The target is a head decoration protein from Fusobacterium.

Target sequence: MSNNVKFTNQEKQIFYGNYPLISEALVVKTAVKEGDVIGVDTSGNYGKYDEVTYTTPYAIAYEAGEVDKSCSCILTAYLMESFVLLPETADKKLKLKQELRKISLFLK

Starting antibody Fv, with each chain numbered sequentially (H: marks heavy-chain residues, L: light-chain residues, and target residues have no prefix): VH: EVQLVESGGGLVQPGGSLRLSCAASGFTVSFGRMHWVRQAPGKGLEWVASINVDRGRIYYADSVKGRFTISADTSKNTAYLQMNSLRAEDTAVYYCARTQSSEGLKYWGQGTLVTVSS VL: DIQMTQSPSSLSASVGDRVTITCRASQSIFFFLAWYQQKPGKAPKLLIYSATNLLSGVPSRFSGSRSGTDFTLTISSLQPEDFATYYCQQKLLYPRTFGQGTKVEIK

Modelled complex:
């Protein structure tokens, strides 16, 4: 049988309101996918947010980014929560959403 | 190294259907975004549809919504555009294109012609 | 939807000329703009991304700039291979939209 993954014909909104968007191109030290939270490590380097290395939330990847390449990121916005790749664990998700709110990334 | 090869174009009557294929090599279609962009004879570029396989996010131009379906088969590393209820204004060269990162439409195929005529 | 109004629609120029093409967005798109070159019978080629960033391998005579919602592609000294049609594209929102194109012809 095919390993084919078929996608439904649907359009998903990215922004939920008109908000002054601030964006920045960031060089990332890890590969990131569209919607990943970007974190900062203790040396000021950017990468995929985690609880080990890139522990300080900073931005959302608007487009995918390759290692050591520029990634288009959103620093402030009214974003649909479904656009952002959040942790699956309820406690971690809530904590990260609260941190993102502090940096003007408002998820609905 | 990256190659995109479109196929499936041809002549079709109004109301008919065609399926375009975009065979990819040098990358996995599940990474980044795959796009269809068309150009009517003597006209400019028009974005048609985009898919991010990994995120399951799909978008269509209003002119094709409800009639066209973009999809991908990761086992064949191929993107598709199913075109139904074709109209004369759908006549164009259809390009497959790819966004790997923030650089936009960096990679393009050579296009396949679709002619919708009675 | 974001409309991209490109001007001029065509221009005639000589080798060595400085050529300027403009593109105006109907609302703020920040730096989410790309410029493409297309020669007859060929697929478009990406030149500039993020409004001002020259893609690797593109000659340095090409440059991009932004002032608010106005974007400019400049060719500092036109070469024979630069006679083509140029398109801008906004990359902030869906639907993605292109400008109408600017055909640069030999005088």
């Amino acid at each position: 049988m095919s390993n084919n993954v078929k996608f439904t014909n649907q359009e998903k909104q990215i922004f939920y309101g008109n908000y002054p968007l601030i964006s920045e191109a960031l060089v990332v030290k890890t590969a990131v996918k569209e919607g990943d939270v970007i974190g900062v490590d203790t040396s000021g380097n950017y990468g995929k947010y985690d609880e080990v290395t890139y522990t300080t939330p900073y931005a959302i990847a608007y487009e995918a980014g390759e290692v050591d390449k520029s990634c288009s990121c959103i620093l402030t916005a009214y974003l649909m929560e479904s656009f952002v790749l959040l942790p699956e664990t309820a406690d971690k998700k809530l904590k990260l959403k609260q941190e993102l709110r502090k940096i003007s990334l408002f998820l609905k | 190294e990256v190659q995109l090869v479109e196929s499936g174009g041809g002549l079709v009557q109004p109301g008919g259907s065609l399926r375009l294929s975009c065979a990819a090599s040098g990358f996995t279609v599940s990474f980044g975004r795959m796009h269809w962009v068309r150009q009517a004879p003597g006209k400019g570029l028009e974005w048609v549809a985009s898919i991010n396989v990994d995120r399951g996010r799909i978008y269509y131009a209003d002119s094709v919504k409800g009639r066209f379906t973009i999809s991908a088969d990761t086992s064949k590393n191929t993107a598709y555009l199913q075109m139904n209820s074709l109209r004369a204004e759908d006549t164009a060269v259809y390009y497959c294109a790819r966004t790997q990162s923030s650089e936009g439409l960096k990679y393009w195929g050579q296009g396949t012609l679709v002619t919708v005529s009675s | 939807d974001i409309q991209m109004t490109q001007s001029p629609s065509s221009l005639s120029a000589s080798v060595g000329d400085r050529v300027t093409i403009t593109c105006r967005a109907s609302q703020s798109i920040f730096f989410f703009l790309a410029w493409y070159q297309q020669k007859p019978g060929k697929a478009p080629k990406l030149l500039i991304y993020s409004a001002t960033n020259l893609l690797s391998g593109v000659p340095s005579r090409f440059s991009g700039s932004r002032s608010g919602t106005d974007f400019t592609l400049t060719i500092s000294s036109l070469q024979p291979e630069d006679f083509a049609t140029y398109y801008c594209q906004q990359k902030l929102l869906y639907p993605r939209t292109f400008g109408q194109g600017t055909k640069v012809e030999i005088k």

All structures and binding outcomes here are computed predictions, not assay results.

Problem: Is predicted binding lost with H:R55F/H:G56K/H:R57Y/L:L93H?

Solution: Yes, it declines sharply from the starting baseline, and no reliable pose emerges. In CDR-H2, H:R55 pairs with E34 and hydrogen-bonds to the backbone of E34, S82 and F83, while H:R57 bonds to that of K12 and S82. Aromatic rings probably cannot replace this network. However, H:G56 (near F7) and L:L93 (against F15) change too, so blame cannot be assigned.

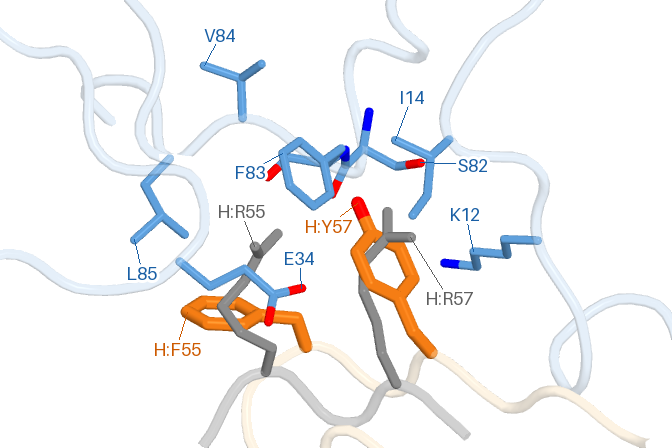
H:R57Y and H:R55F near K12, E34, S82 and F83, with old side chains gray, new ones orange and target residues blue. Throughout, dashed lines are the polar contacts of just the one model drawn; the discussion ignores those that don't recur across predictions.

Problem: Where does H:R33K/H:S101G/H:S102G/L:F32W stand against the baseline in predicted binding?

Solution: Behind it. H:K33 keeps the salt bridge to E34, L:W32 still lies against S23, Y62 and S72, and H:101 stays marginal. The clearest loss is in CDR-H3, where H:G102 gives up serine's hydrogen bonds to S72 and packing on C71, a plausible but untested cause.

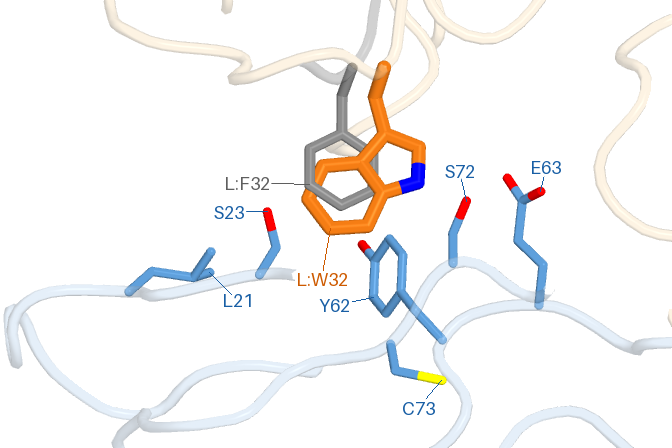
L:F32W beside S23, Y62 and S72.

Problem: Should H:D54R/H:T99R/L:K91A/L:L92I bind worse than the baseline?

Solution: Yes, it should bind far worse, and its placement is uncertain. The mutations remove salt bridges from H:D54 to K33 and from L:K91 to E63, either of which could matter. H:T99 has no stable contact to lose, and L:L92 bonds to Y62 through its backbone.

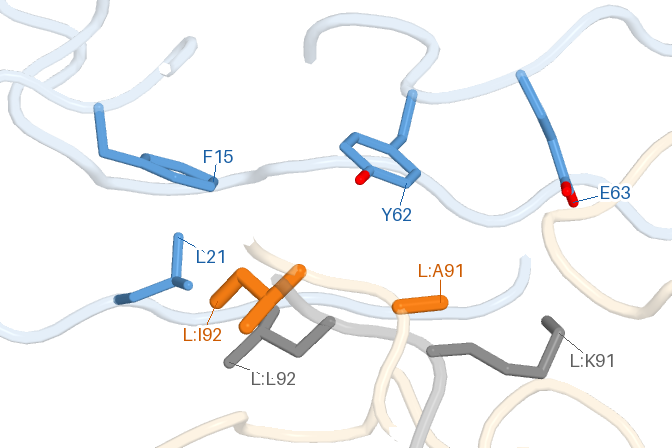
L:L92I and L:K91A near F15, L21, Y62 and E63.

Problem: Would L:K91L disrupt modelled binding?

Solution: Yes, severely, leaving no dependable pose. Leucine cannot form this CDR-L3 lysine's salt bridge with E63, suggesting that the acid needs a positive partner.

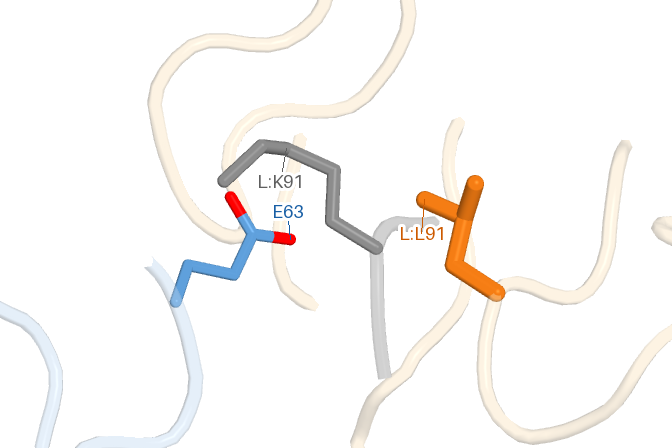
L:K91L beside E63.

Problem: Does H:G56M help or harm predicted binding?

Solution: Neither, really. Glycine only grazes F7 and K12, whereas methionine rests on F7 and its backbone bonds to K12. Framework H:K65 stops packing on E11. CDR-H2 apparently has room here, but filling it earns nothing, so glycine stays.

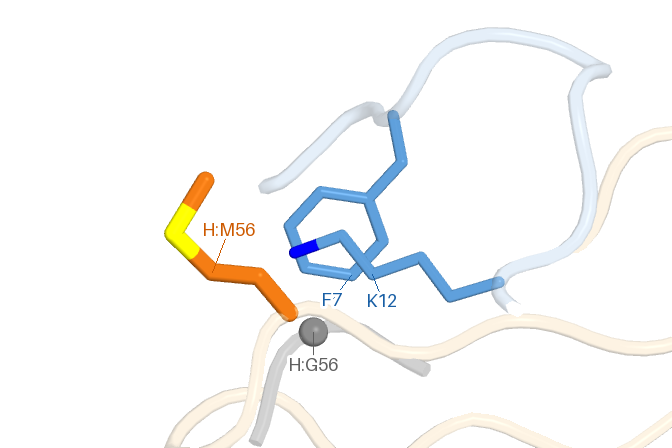
H:G56M beside F7 and K12.

Problem: Does H:I51V reduce predicted binding?

Solution: No, binding holds. The smaller valine still meets F7 from CDR-H2, although H:K65 again loses its packing on E11. Either branched hydrophobe seems adequate, and the baseline is unchanged.

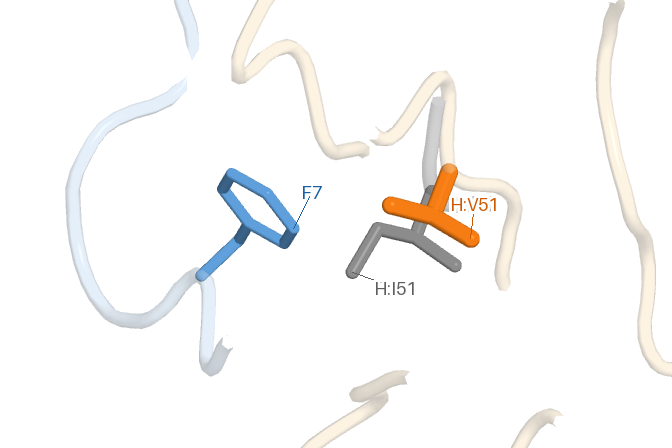
H:I51V beside F7.

Problem: Is predicted binding lost with H:D54L?

Solution: Yes, it falls steeply, and no convincing complex forms. This CDR-H2 aspartate lies against K33 and pairs with its charge. Leucine is similar in size but neutral, so the charge probably matters.

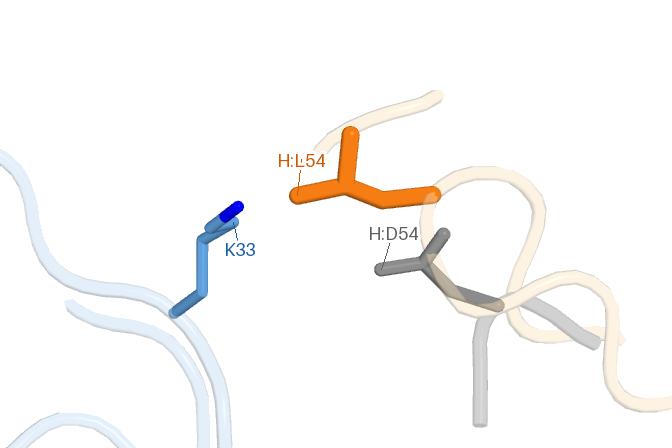
H:D54L beside K33.

Problem: Where does L:K91R stand against the baseline in modelled binding?

Solution: Level with it. Arginine keeps the salt bridge to E63, though some heavy-chain contacts with S82, K12 and E11 drop away. Given the leucine result, positive charge appears to be the requirement. Lysine stays.

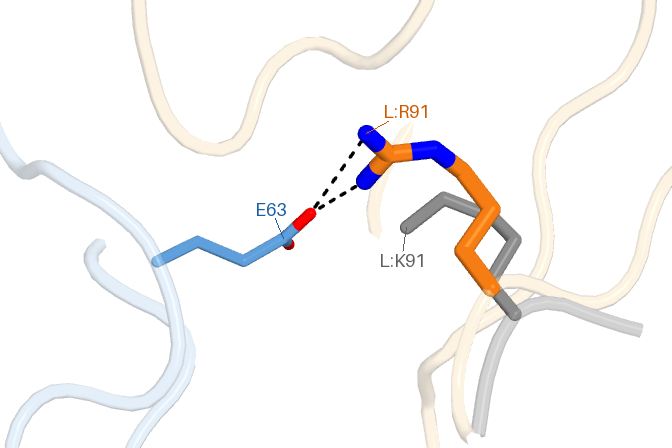
L:K91R beside E63.

Problem: Should H:N52R bind worse than the baseline?

Solution: Yes, it is expected to bind much worse, with no trustworthy pose. In CDR-H2, H:N52 hydrogen-bonds to E34. Arginine might seem a natural partner, but H:R33 and H:R55 already engage that acid, and another long cation may crowd them.

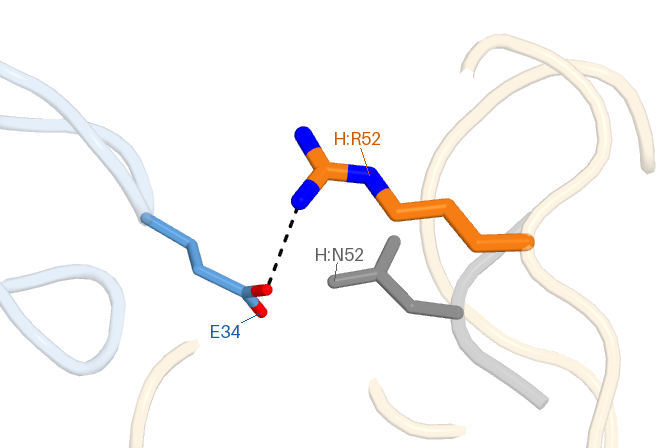
H:N52R beside E34.

Problem: Would H:V53F disrupt predicted binding?

Solution: Yes, badly, and the pose becomes uncertain. This CDR-H2 valine sits against F7. A ring may be hard to accommodate with the surrounding loop unchanged.

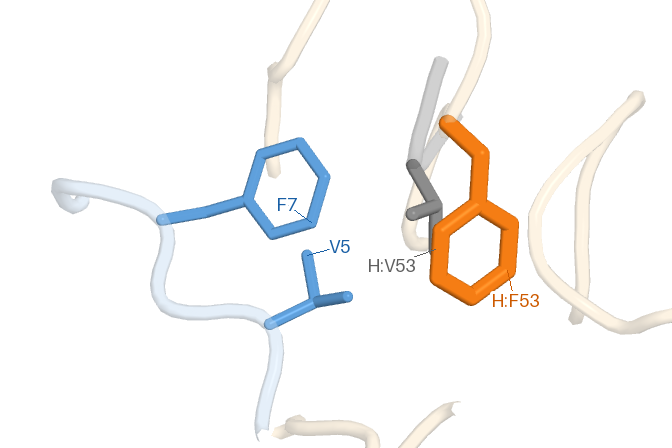
H:V53F near V5 and F7.

Problem: Does L:L93S help or harm modelled binding?

Solution: It harms it greatly, leaving no reliable pose. The CDR-L3 leucine covers F15, and small, polar serine presumably cannot supply that hydrophobic surface.

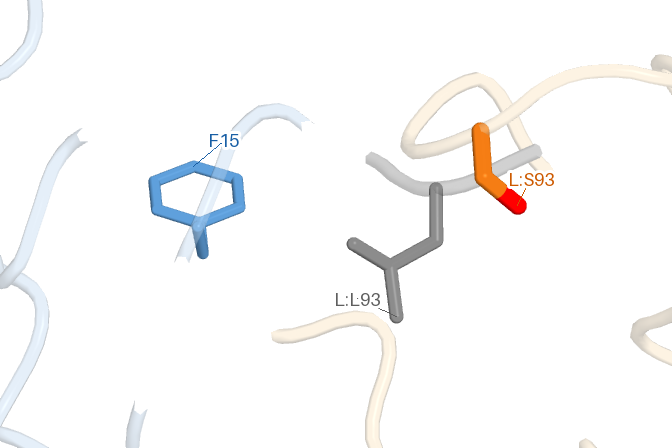
L:L93S beside F15.

Problem: Does H:R55K reduce predicted binding?

Solution: Yes, drastically, and no credible pose remains. Lysine keeps the charge, but arginine's broad guanidinium group can bridge the backbone of E34, S82 and F83. That geometry seems to matter beyond charge alone.

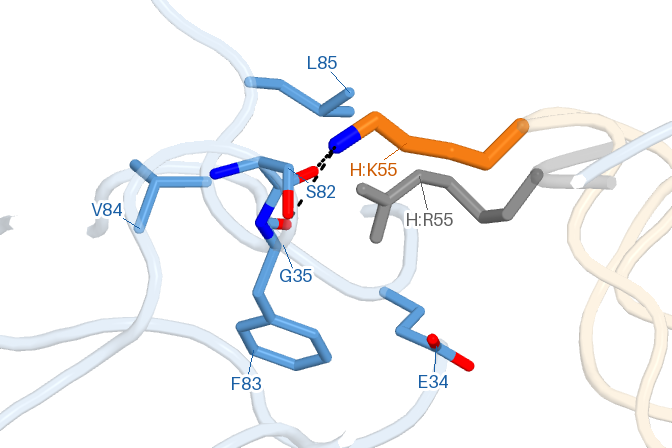
H:R55K near E34, S82, F83 and L85.

Problem: Is predicted binding lost with L:L92F?

Solution: No, it is gained. This CDR-L3 position keeps its backbone bond to Y62, and the ring adds packing against F15, L21 and Y62. That hydrophobic cover likely outweighs losing the H:R55 salt bridge to E34 and the H:K65 packing on E11. This variant becomes the baseline.

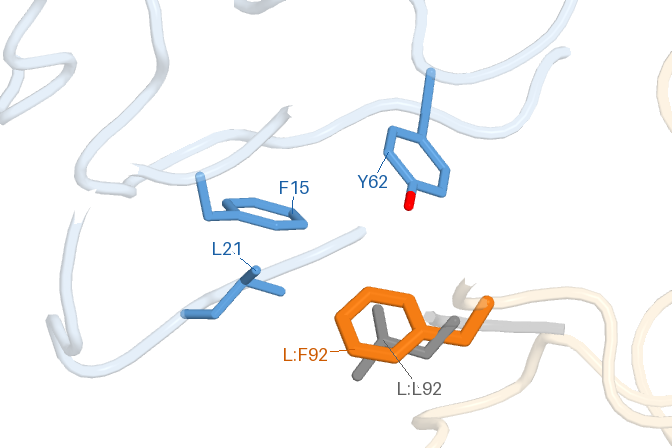
L:L92F among F15, L21 and Y62.

Problem: Where does H:R55Y stand against the new baseline in predicted binding?

Solution: Far behind. Tyrosine touches K33 and L85 but forfeits arginine's hydrogen bonds to the target backbone. H:R57 gains a bond to F83 yet lets go of K12, and H:Y59 stops packing there. Packing evidently makes a poor substitute.

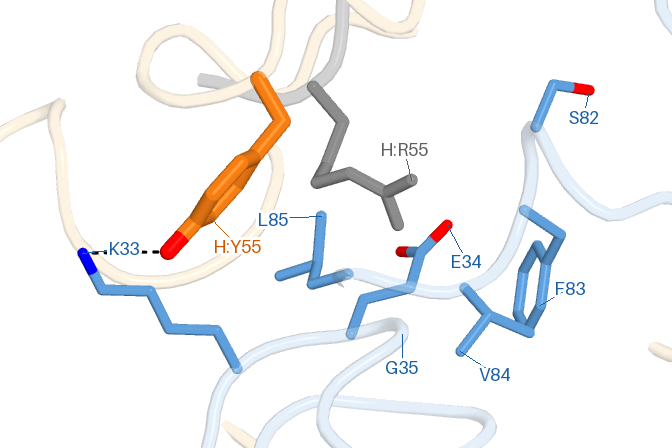
H:R55Y near K33, E34, S82, F83 and L85.

Problem: Should H:I51V/H:V53F/H:D54E/H:R55V bind worse than the baseline?

Solution: Yes, it is predicted to bind worse. H:V55 retains only the contact with L85, and H:E54 no longer pairs with K33. H:V51 stays on F7, and H:F53 meets F7 where the baseline's valine touches V5, so a ring can fit in this altered CDR-H2. H:N52 and H:R57 pick up E34, but H:R57 leaves K12. No single mutation can be blamed.

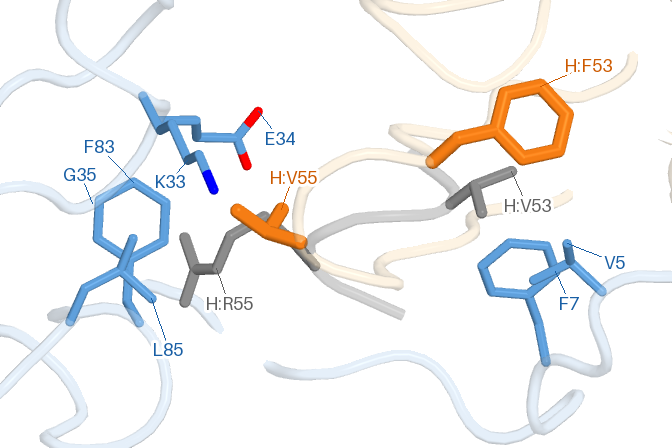
H:R55V and H:V53F near V5, F7, K33, E34 and L85.

Problem: Would H:Q100A/H:S102D/L:F30D/L:F32L disrupt modelled binding?

Solution: No, it enhances binding and becomes the baseline. In CDR-L1, L:D30 keeps L21, adds I22 and hydrogen-bonds to S23, as phenylalanine's side chain cannot. L:L32 holds S23 and Y62 but releases S72. In CDR-H3, H:A100 gives up E66, and H:D102 trades bonds with A64 and S72 for a backbone bond to S70. H:F31 settles onto A64, G65 and E66, while L:F31 leaves S23 through A25. The credit belongs to the set.

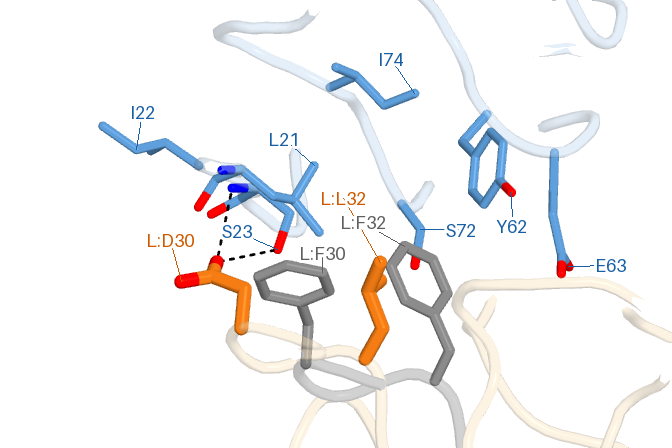
L:F32L and L:F30D near L21, I22, S23, Y62 and S72.

Problem: Does L:F92L help or harm predicted binding?

Solution: Neither, really. Restored leucine now reaches F15 and L21, as phenylalanine does, and keeps the backbone bond to Y62. The ring's earlier advantage apparently depends on its neighbors. L:F92 stays.

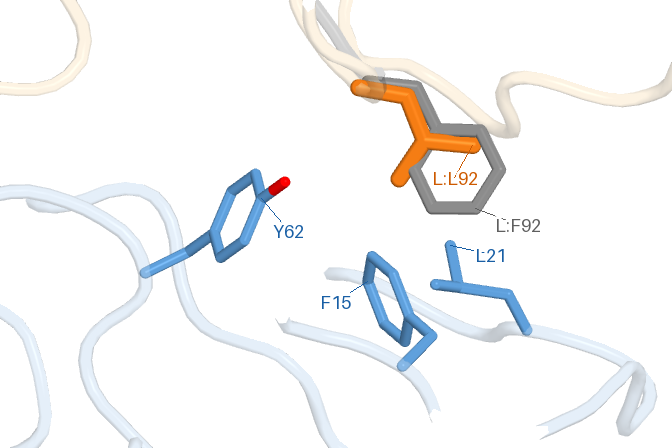
L:F92L among F15, L21 and Y62.

Problem: Does H:L105S reduce predicted binding?

Solution: No, it increases it, and the mutation is kept. Neither residue at this CDR-H3 position steadily touches the target, so the effect is probably indirect, perhaps through loop shape. H:D102 gains packing on S70 and C71, and H:K106 no longer sits near the like-charged K69. However, H:D102 approaches acidic E63, so the contacts explain the gain only partly.

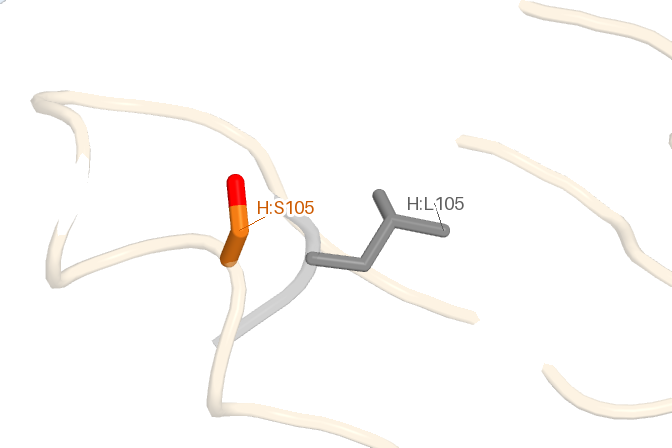
H:L105S, with no target residue near enough to draw.

The best design carries H:Q100A/H:S102D/H:L105S/L:F30D/L:F32L/L:L92F. It is predicted to bind far better than the starting antibody, with a confidently modelled interface.

Final sequence: VH: EVQLVESGGGLVQPGGSLRLSCAASGFTVSFGRMHWVRQAPGKGLEWVASINVDRGRIYYADSVKGRFTISADTSKNTAYLQMNSLRAEDTAVYYCARTASDEGSKYWGQGTLVTVSS VL: DIQMTQSPSSLSASVGDRVTITCRASQSIDFLLAWYQQKPGKAPKLLIYSATNLLSGVPSRFSGSRSGTDFTLTISSLQPEDFATYYCQQKFLYPRTFGQGTKVEIK

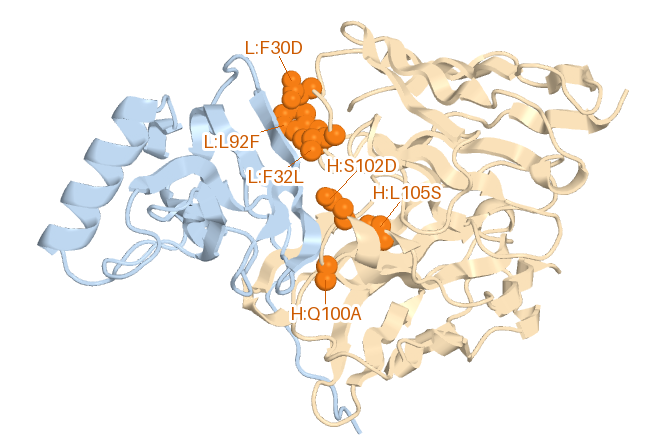
The final complex, with the target pale blue, the binder pale orange and mutated side chains as orange spheres.

The predictions favor a precise polar core in CDR-H2: arginine at H:55 for the backbone of E34, S82 and F83, aspartate at H:54 for K33, and asparagine at H:52 for E34. H:R33 also pairs with E34 and H:R57 holds the K12 and S82 backbone, though neither is tested alone. F7 suits compact hydrophobes at H:51 and H:53.

In CDR-L3, they favor lysine or arginine at L:91 for E63, leucine at L:93 for F15, and phenylalanine or, in the later design, leucine at L:92 for F15 and L21. They also favor L:D30, L:L32, H:A100 and H:D102 as a group, facing S23, Y62 and the stretch from A64 to S72, with serine at H:105.

The changes to avoid are replacing H:R55, even with lysine, removing the charge at H:54 or L:91, enlarging H:52 or H:53 on its own, and making L:93 small and polar.